# Mutating a minibinder against a Robbsia excisionase

The target was an excisionase from Robbsia, possibly a single domain of it.

Target sequence: MSMSRAKLVPIGVWAANTIANHTGKAPHPNTLRRWANDGKISPPATRVGKNFYVREDARYVDVQAERLERMISGS

Starting binder: MSEKERKEKIKKELKEFVKEKGEKATFFSLSEAIAEKFGISRLAARIQLDSVMDEVADENGIGDLSLDEILEKAKKNPKILEEILDLVVKYA

Predicted complex (target, then binder):
Amino acid sequence: MSMSRAKLVPIGVWAANTIANHTGKAPHPNTLRRWANDGKISPPATRVGKNFYVREDARYVDVQAERLERMISGS
Amino acid sequence: MSEKERKEKIKKELKEFVKEKGEKATFFSLSEAIAEKFGISRLAARIQLDSVMDEVADENGIGDLSLDEILEKAKKNPKILEEILDLVVKYA
Repeated sequence: MSMSRAKLVPIGVWAANTIANHTGKAPHPNTLRRWANDGKISPPATRVGKNFYVREDARYVDVQAERLERMISGS
Repeated sequence: MSEKERKEKIKKELKEFVKEKGEKATFFSLSEAIAEKFGISRLAARIQLDSVMDEVADENGIGDLSLDEILEKAKKNPKILEEILDLVVKYA
């Protein structure tokens, strides 16, 4: 499936639609940039110029907690 | 107890948590304490703390640091820690 068929939205739109439901407000712009750069959004965010775009169905992933859990479980 | 009084009590408890835990006060452990004290999910607490720390770091010119590095700065600078905890209780 080509990338031209992926529904990408600005990262702030994604956060307002997906994250704000859990916390009542969208995160600070620097938080979103850090998430994009640190691989905390899956599938990975796409940088276009100065902006990040993500799939409409992307999810937040706590990489630190997932890494620790896999180490403990022996994977 | 008024909502303002409850928030001030929680702020003091979180400040004491950071002081007492020292090196064991991390982004993760502080977020767990926030979740417990406000009765919110661990995910919501992590997202809120992340956002608050980035807001305070940006205002203080250290927005490029990692979350644990920002927290270490806050442990050494009571003004930064106070600002973080003020926003945590404000947005909770």

Every structure and effect described here was computed by prediction, and none was measured.

## Helix 3 and its neighbours

Carrying E55L and L67W, the binder was predicted to be greatly impaired relative to the parent sequence, initially the starting design. Its Glu55, in helix 3, had rested against target His28, and Leu67, in helix 4, against target Arg34. Lost charge or added bulk may have hurt, but the candidate had no reliable pose to inspect.

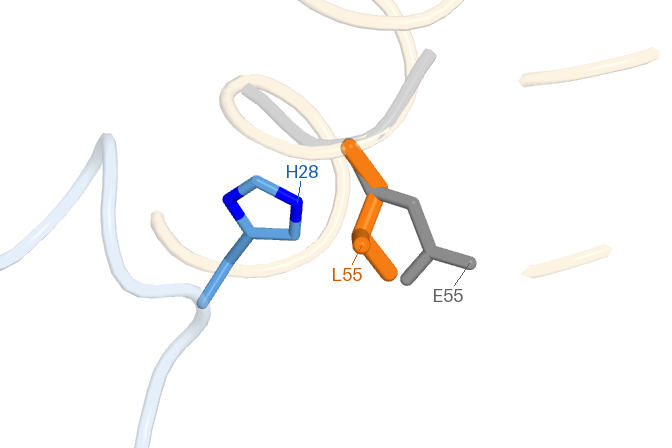
E55L near target His28, overlaid on the parent's pose, with the old side chain gray, the new one orange and target residues blue. Dashes in these pictures mark polar contacts in a single prediction; the description keeps to bonds found in a majority of the models.

The L43F, A44H, E55T candidate was modelled as a weaker binder than its parent. In helix 3, Leu43 had packed against target Tyr60, while Ala44 grazed target His22 and Thr23. Rings might crowd these sites, though the pose was uncertain and Glu55 had changed too.

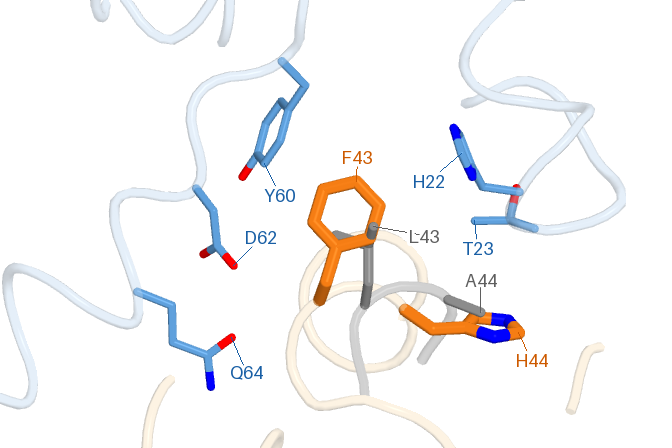
L43F and A44H with target His22, Thr23 and Tyr60.

L43F with I47T produced looser predicted binding than the parent sequence. Binder Ile47 had nestled against target Ile19, Thr23 and Trp35. Smaller, polar threonine would plausibly cover that largely nonpolar patch less well, but no dependable pose emerged, and Phe43 may share the blame.

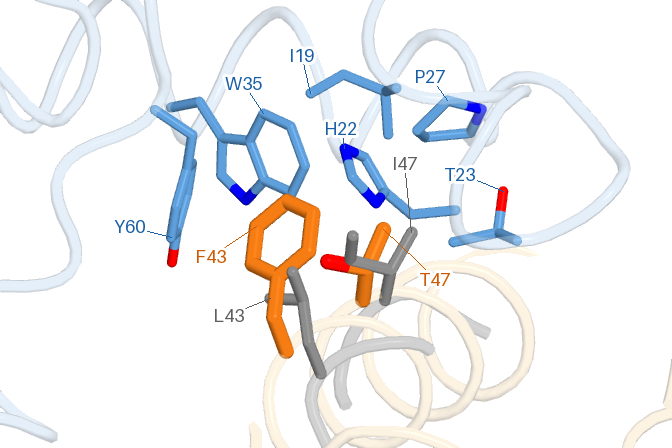
I47T and L43F with target Ile19, Trp35 and Tyr60.

In the R46Y, E55D candidate, the predicted interaction was greatly weakened. Binder Arg46 had formed a salt bridge with target Asp62, which neutral tyrosine cannot do, and aspartate shortened the side chain beside target His28. The new contacts could not be resolved.

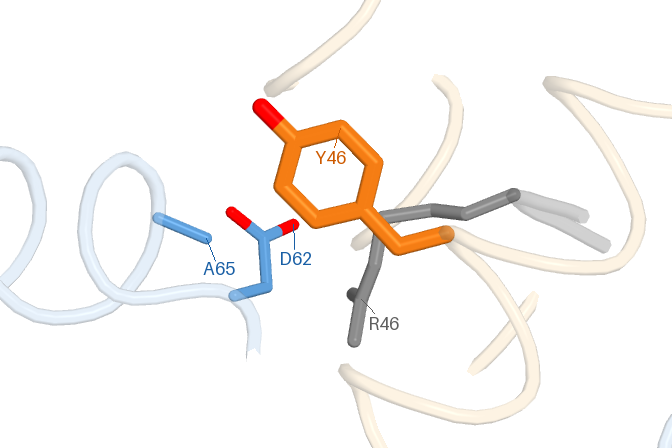
R46Y with target Asp62 and Ala65.

With L43Y and R46F, the binder was again predicted to be severely impaired and had no settled pose. Rigid rings one helical turn apart had replaced the side chains meeting target Tyr60 and Asp62, perhaps more bulk than this spot could accept.

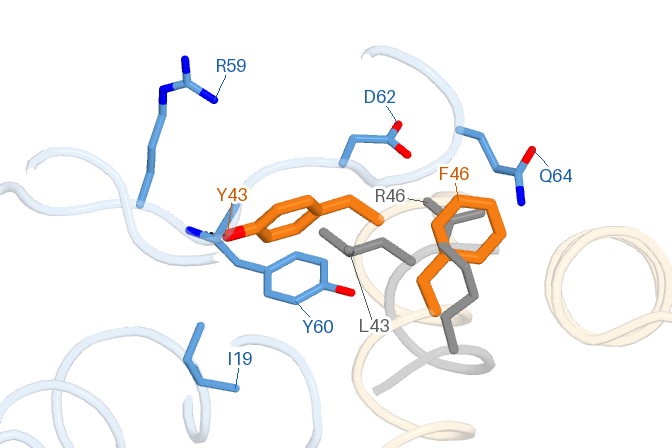
R46F and L43Y with target Tyr60 and Asp62.

The D54K, E55L, L65Q candidate was computed to be a much weaker binder, with no trustworthy pose. Binder Asp54 had hydrogen-bonded to target Thr31 and paired with target Arg34, which lysine would be expected to repel. Loop residue Leu65 had bonded to that arginine through its backbone, so its side chain may have mattered less.

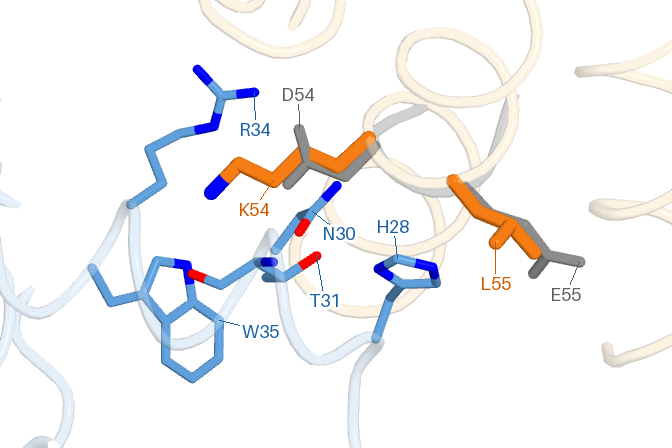
D54K and E55L overlaid on the parent's pose, with target His28, Thr31 and Arg34.

I47N and D58S produced far looser predicted binding. Asparagine put a polar amide where binder Ile47 had met target Ile19 and Trp35, and serine trimmed the aspartate lying against target His28. Lost hydrophobic packing was a plausible cause, unconfirmed without a credible pose.

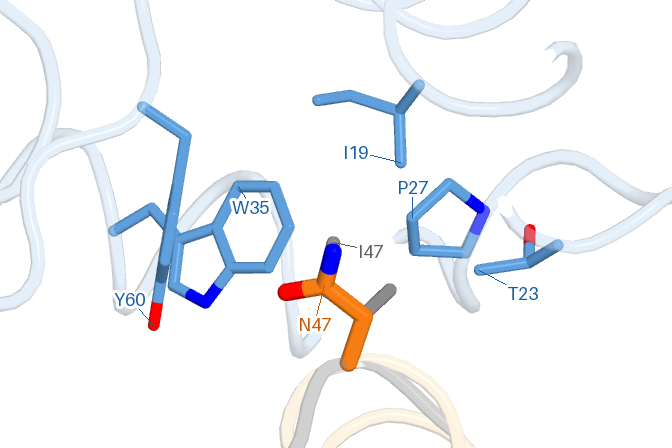
I47N overlaid on the parent's pose, with target Ile19, Thr23 and Trp35.

## The surface around target Arg34 and Trp35

In the D50E, L65D candidate, the predicted interaction was strengthened, and it became the parent sequence. Binder Asp50 had touched target Thr31 and hydrogen-bonded to Trp35. Glu50 kept both contacts, packed against Trp35 and formed a salt bridge with target Arg34, suggesting that its extra methylene supplied useful reach. Binder Asp65 only brushed Arg34, without the earlier backbone bond. Elsewhere, binder Ile47 gained packing against target Tyr60, while binder Arg46 lost its packing against Asp62.

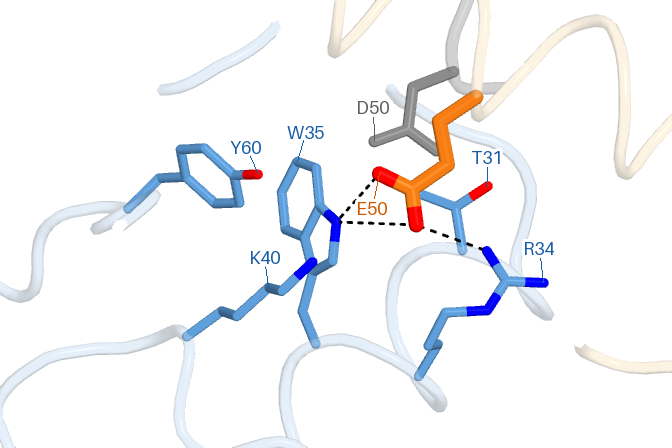
D50E with target Thr31, Arg34 and Trp35.

Carrying E50M, S51D and Y91F, the binder was predicted to be greatly impaired. Methionine lacked the carboxylate that had engaged target Arg34 and Trp35. Binder Ser51 had fitted against target Pro27 and bonded to the His28 backbone, while Tyr91, in helix 5, had leaned on target Lys25. With the pose uncertain, these effects could not be separated.

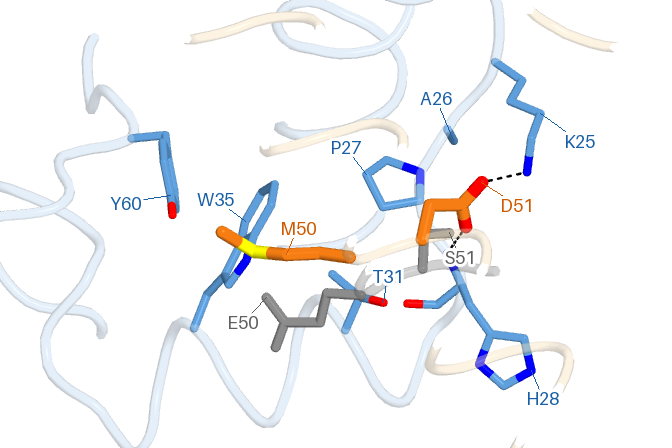
E50M and S51D with target Pro27, His28 and Trp35.

The I47A, D54E, D58K candidate was modelled as a far weaker binder and gave no reliable pose. Alanine removed most of the side chain covering target Trp35, and lysine reversed the charge beside target His28. Glu54 stayed acidic, but may have been too long for the bonds binder Asp54 had made to both the backbone and side chain of target Thr31.

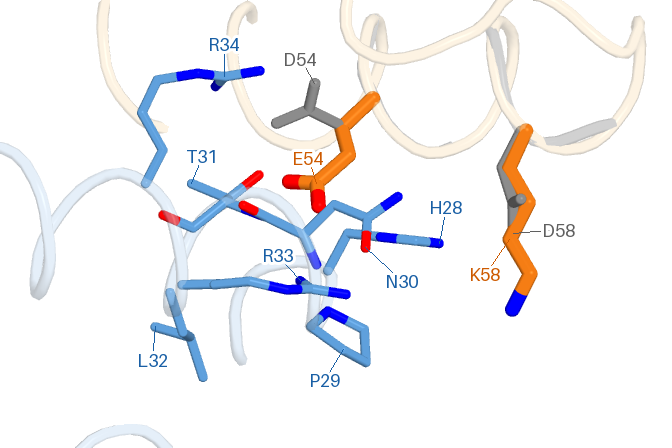
D54E and D58K overlaid on the parent's pose, with target His28, Thr31 and Arg34.

## The flanks of the interface

F28Y and A44I produced tighter predicted binding, and both were carried forward. Where binder Ala44 had only grazed the target, Ile44 packed against His22, possibly adding hydrophobic contact. Binder residue 28, in helix 2, made no consistent contact as either phenylalanine or tyrosine, leaving its contribution unclear.

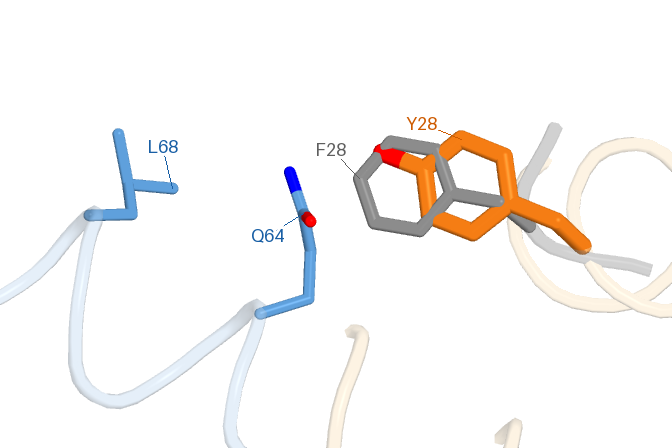
F28Y with target Gln64 and Leu68.

In the R46M, D65N candidate, the predicted interaction was roughly preserved, and the parent was retained. Binder Met46 traded the salt bridge to target Asp62 for packing against Asp62 and Ala65, while binder Asn65 restored the backbone bond to target Arg34. Binder Tyr28 also bonded to Asp62, and Ile47 packed against target Ile19. These gains may have offset the lost charge pair.

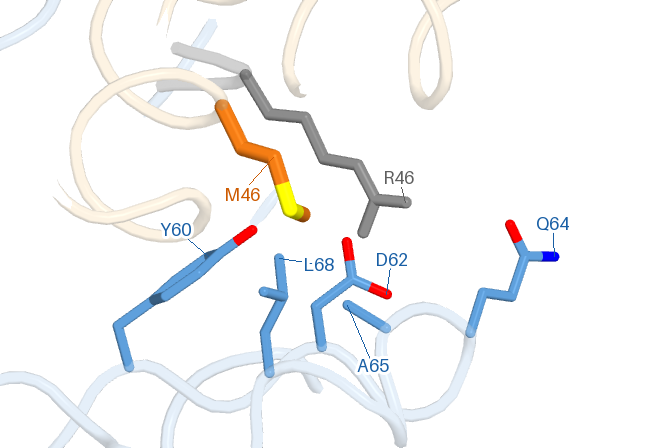
R46M with target Asp62 and Ala65.

With D54Q, D58N and L67W, the binder was predicted to be heavily impaired. The amides neutralized the acids facing target Arg34 and His28, and tryptophan added bulk beside Arg34. Losing the binder's Asp54 salt bridge was a plausible cause, although no firm pose was available to check.

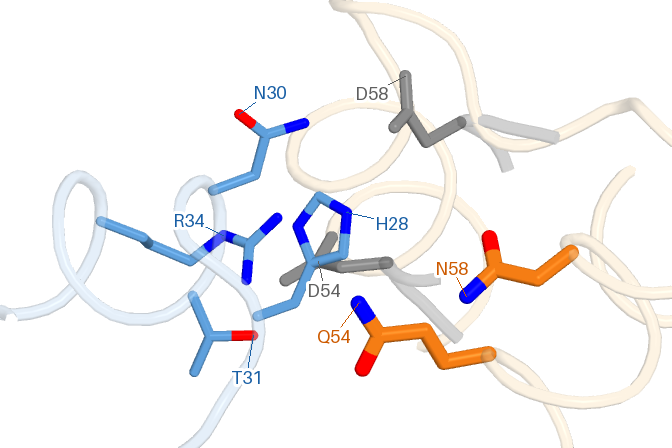
D54Q and D58N overlaid on the parent's pose, with target His28, Thr31 and Arg34.

The L43E, Y91D candidate was computed to be a stronger binder and became the parent. Binder Glu43 packed against target Tyr60 as leucine had, and Asp91 replaced packing against target Lys25 with a salt bridge. Binder Tyr28 now hydrogen-bonded to target Asp62, and binder Arg42 and Arg46 reached target Glu69, by packing and a salt bridge respectively. The benefit may have been spread across these contacts.

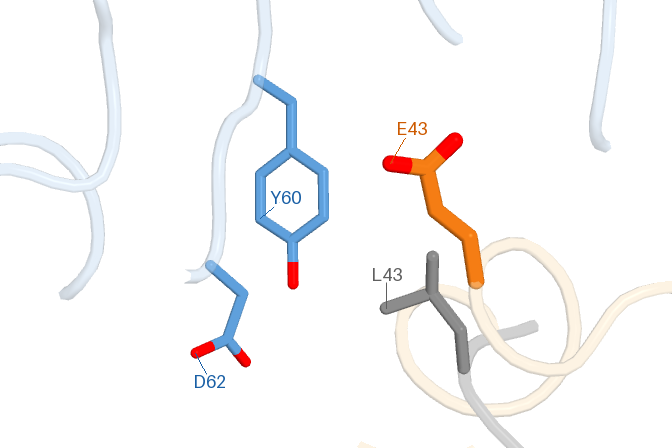
L43E with target Tyr60 and Asp62.

## Charged and polar contacts along the binding face

Y28K, R46W and E50D produced much looser predicted binding, with no dependable pose. Binder Tyr28 had by now lain along target Asp62, Gln64, Ala65 and Leu68, and lysine offered no comparable flat surface. Tryptophan could not reproduce the binder's Arg46 salt bridges, and Asp50 gave up the length that had apparently helped reach target Arg34.

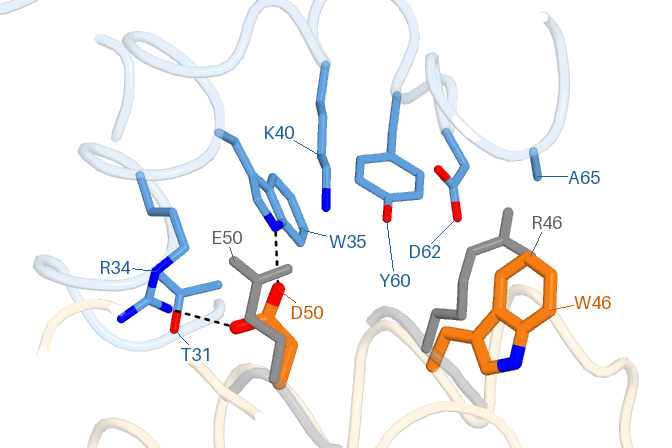
E50D and R46W with target Arg34, Trp35 and Asp62.

In the E43K, D54T candidate, the predicted interaction was sharply weakened. Binder Lys43 still packed against target Tyr60. Thr54 still hydrogen-bonded to target Thr31, but lost the bond to its backbone and exchanged the Arg34 salt bridge for a hydrogen bond. That suggested a need for aspartate, though the charge reversal at binder position 43 could also have hurt.

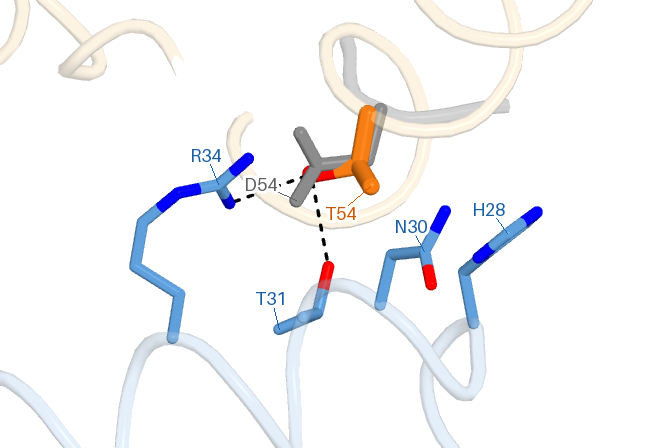
D54T with target Asn30, Thr31 and Arg34.

Carrying L67P and D91Y, the binder was predicted to be essentially unchanged, so the parent stood. Pro67 packed against target Arg34 as leucine had, and Tyr91 reverted to packing against target Lys25. A new salt bridge between binder Asp64 and target Arg33 may have compensated for the one given up.

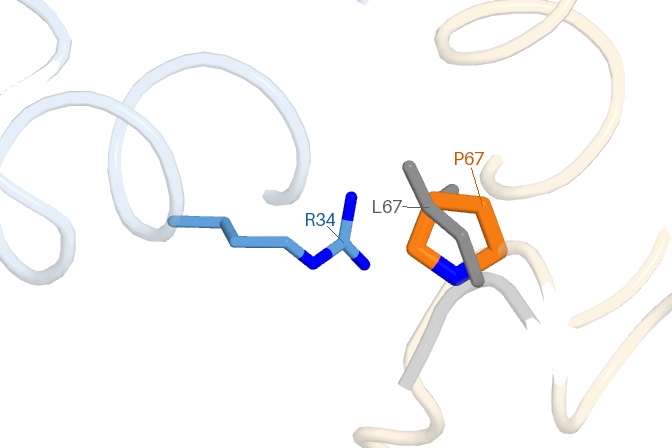
L67P with target Arg34.

The R46Y, S51D, V56I candidate was modelled as a much weaker binder. Tyr46 made only glancing contacts, forfeiting the salt bridges to target Asp62 and Glu69. Binder Tyr28 lost its packing against target Ala65 and Leu68, as did binder Arg42 against Glu69. These losses seemingly outweighed a salt bridge from binder Asp51 to target Lys25, added while serine's contacts were kept. Binder residue 56 had no lasting target contact before or after.

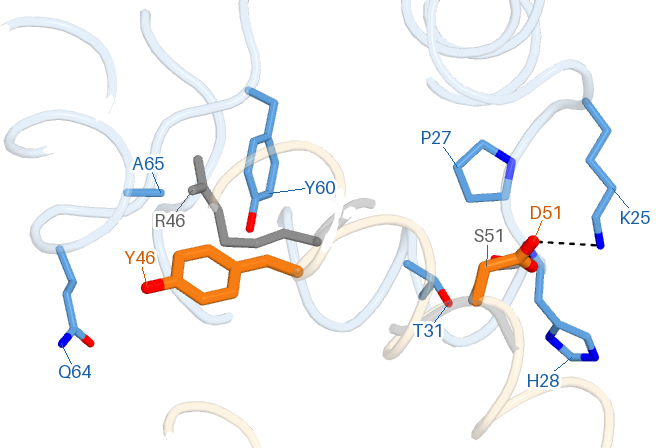
R46Y and S51D with target Lys25, Pro27, Tyr60 and Ala65.

E32I, I40K and D58T produced tighter predicted binding and were kept. Binder Ile32 skimmed target Leu68 and Ile72, where glutamate had skimmed only Ile72, and loop residue 40 made no stable contact in either form. Thr58 lost aspartate's hydrogen bond and packing with target His28, while binder Arg46 gained a hydrogen bond to target Tyr60. The contacts did not clearly explain the improvement.

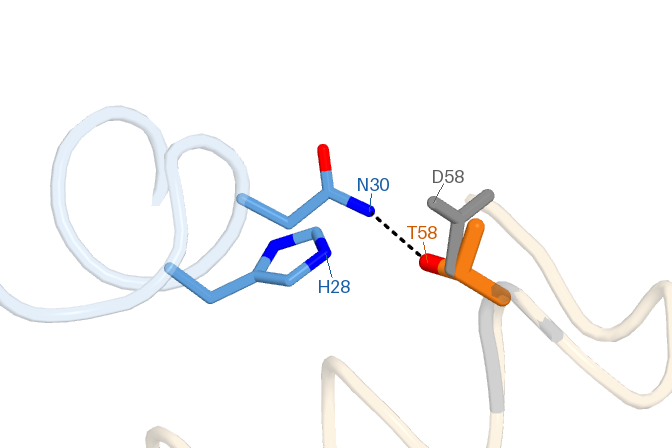
D58T with target His28 and Asn30.

## What the target asks of a binder

That candidate was the best overall, with a confidently modelled interface and far stronger predicted binding than the start. It carried F28Y, E32I, I40K, L43E, A44I, D50E, D58T, L65D and Y91D.

Final binder: MSEKERKEKIKKELKEFVKEKGEKATFYSLSIAIAEKFGKSREIARIQLESVMDEVATENGIGDDSLDEILEKAKKNPKILEEILDLVVKDA

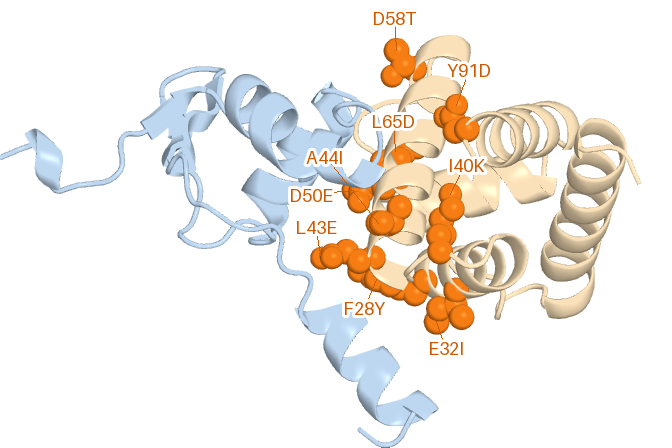
The final complex, with the target pale blue, the binder pale orange and side chains that differ from the start as orange spheres.

The predictions favored an interface carried by binder helix 3. Hydrophobic Ile47 covered target Ile19, Thr23, Trp35 and Tyr60, and small Ser51 fitted against target Pro27. Target Arg34 was best met by two acids of different lengths: Glu50, which also bonded to Trp35, and Asp54, which also bonded to Thr31.

On one flank, the predictions favored a long, flexible side chain at binder position 46, either arginine pairing with target Asp62 and Glu69 or possibly methionine, with Tyr28 lying along target Asp62 to Leu68. On the other, binder position 91 met target Lys25 with aspartate, although tyrosine appeared workable.

The changes to avoid were aromatic rings at binder positions 43 and 46, small or polar residues at 47, aspartate at 51, tryptophan at 67, and replacements of Asp54 or Glu55. Because every candidate combined mutations, these remain inferences from the predictions, with no single mutation tested alone.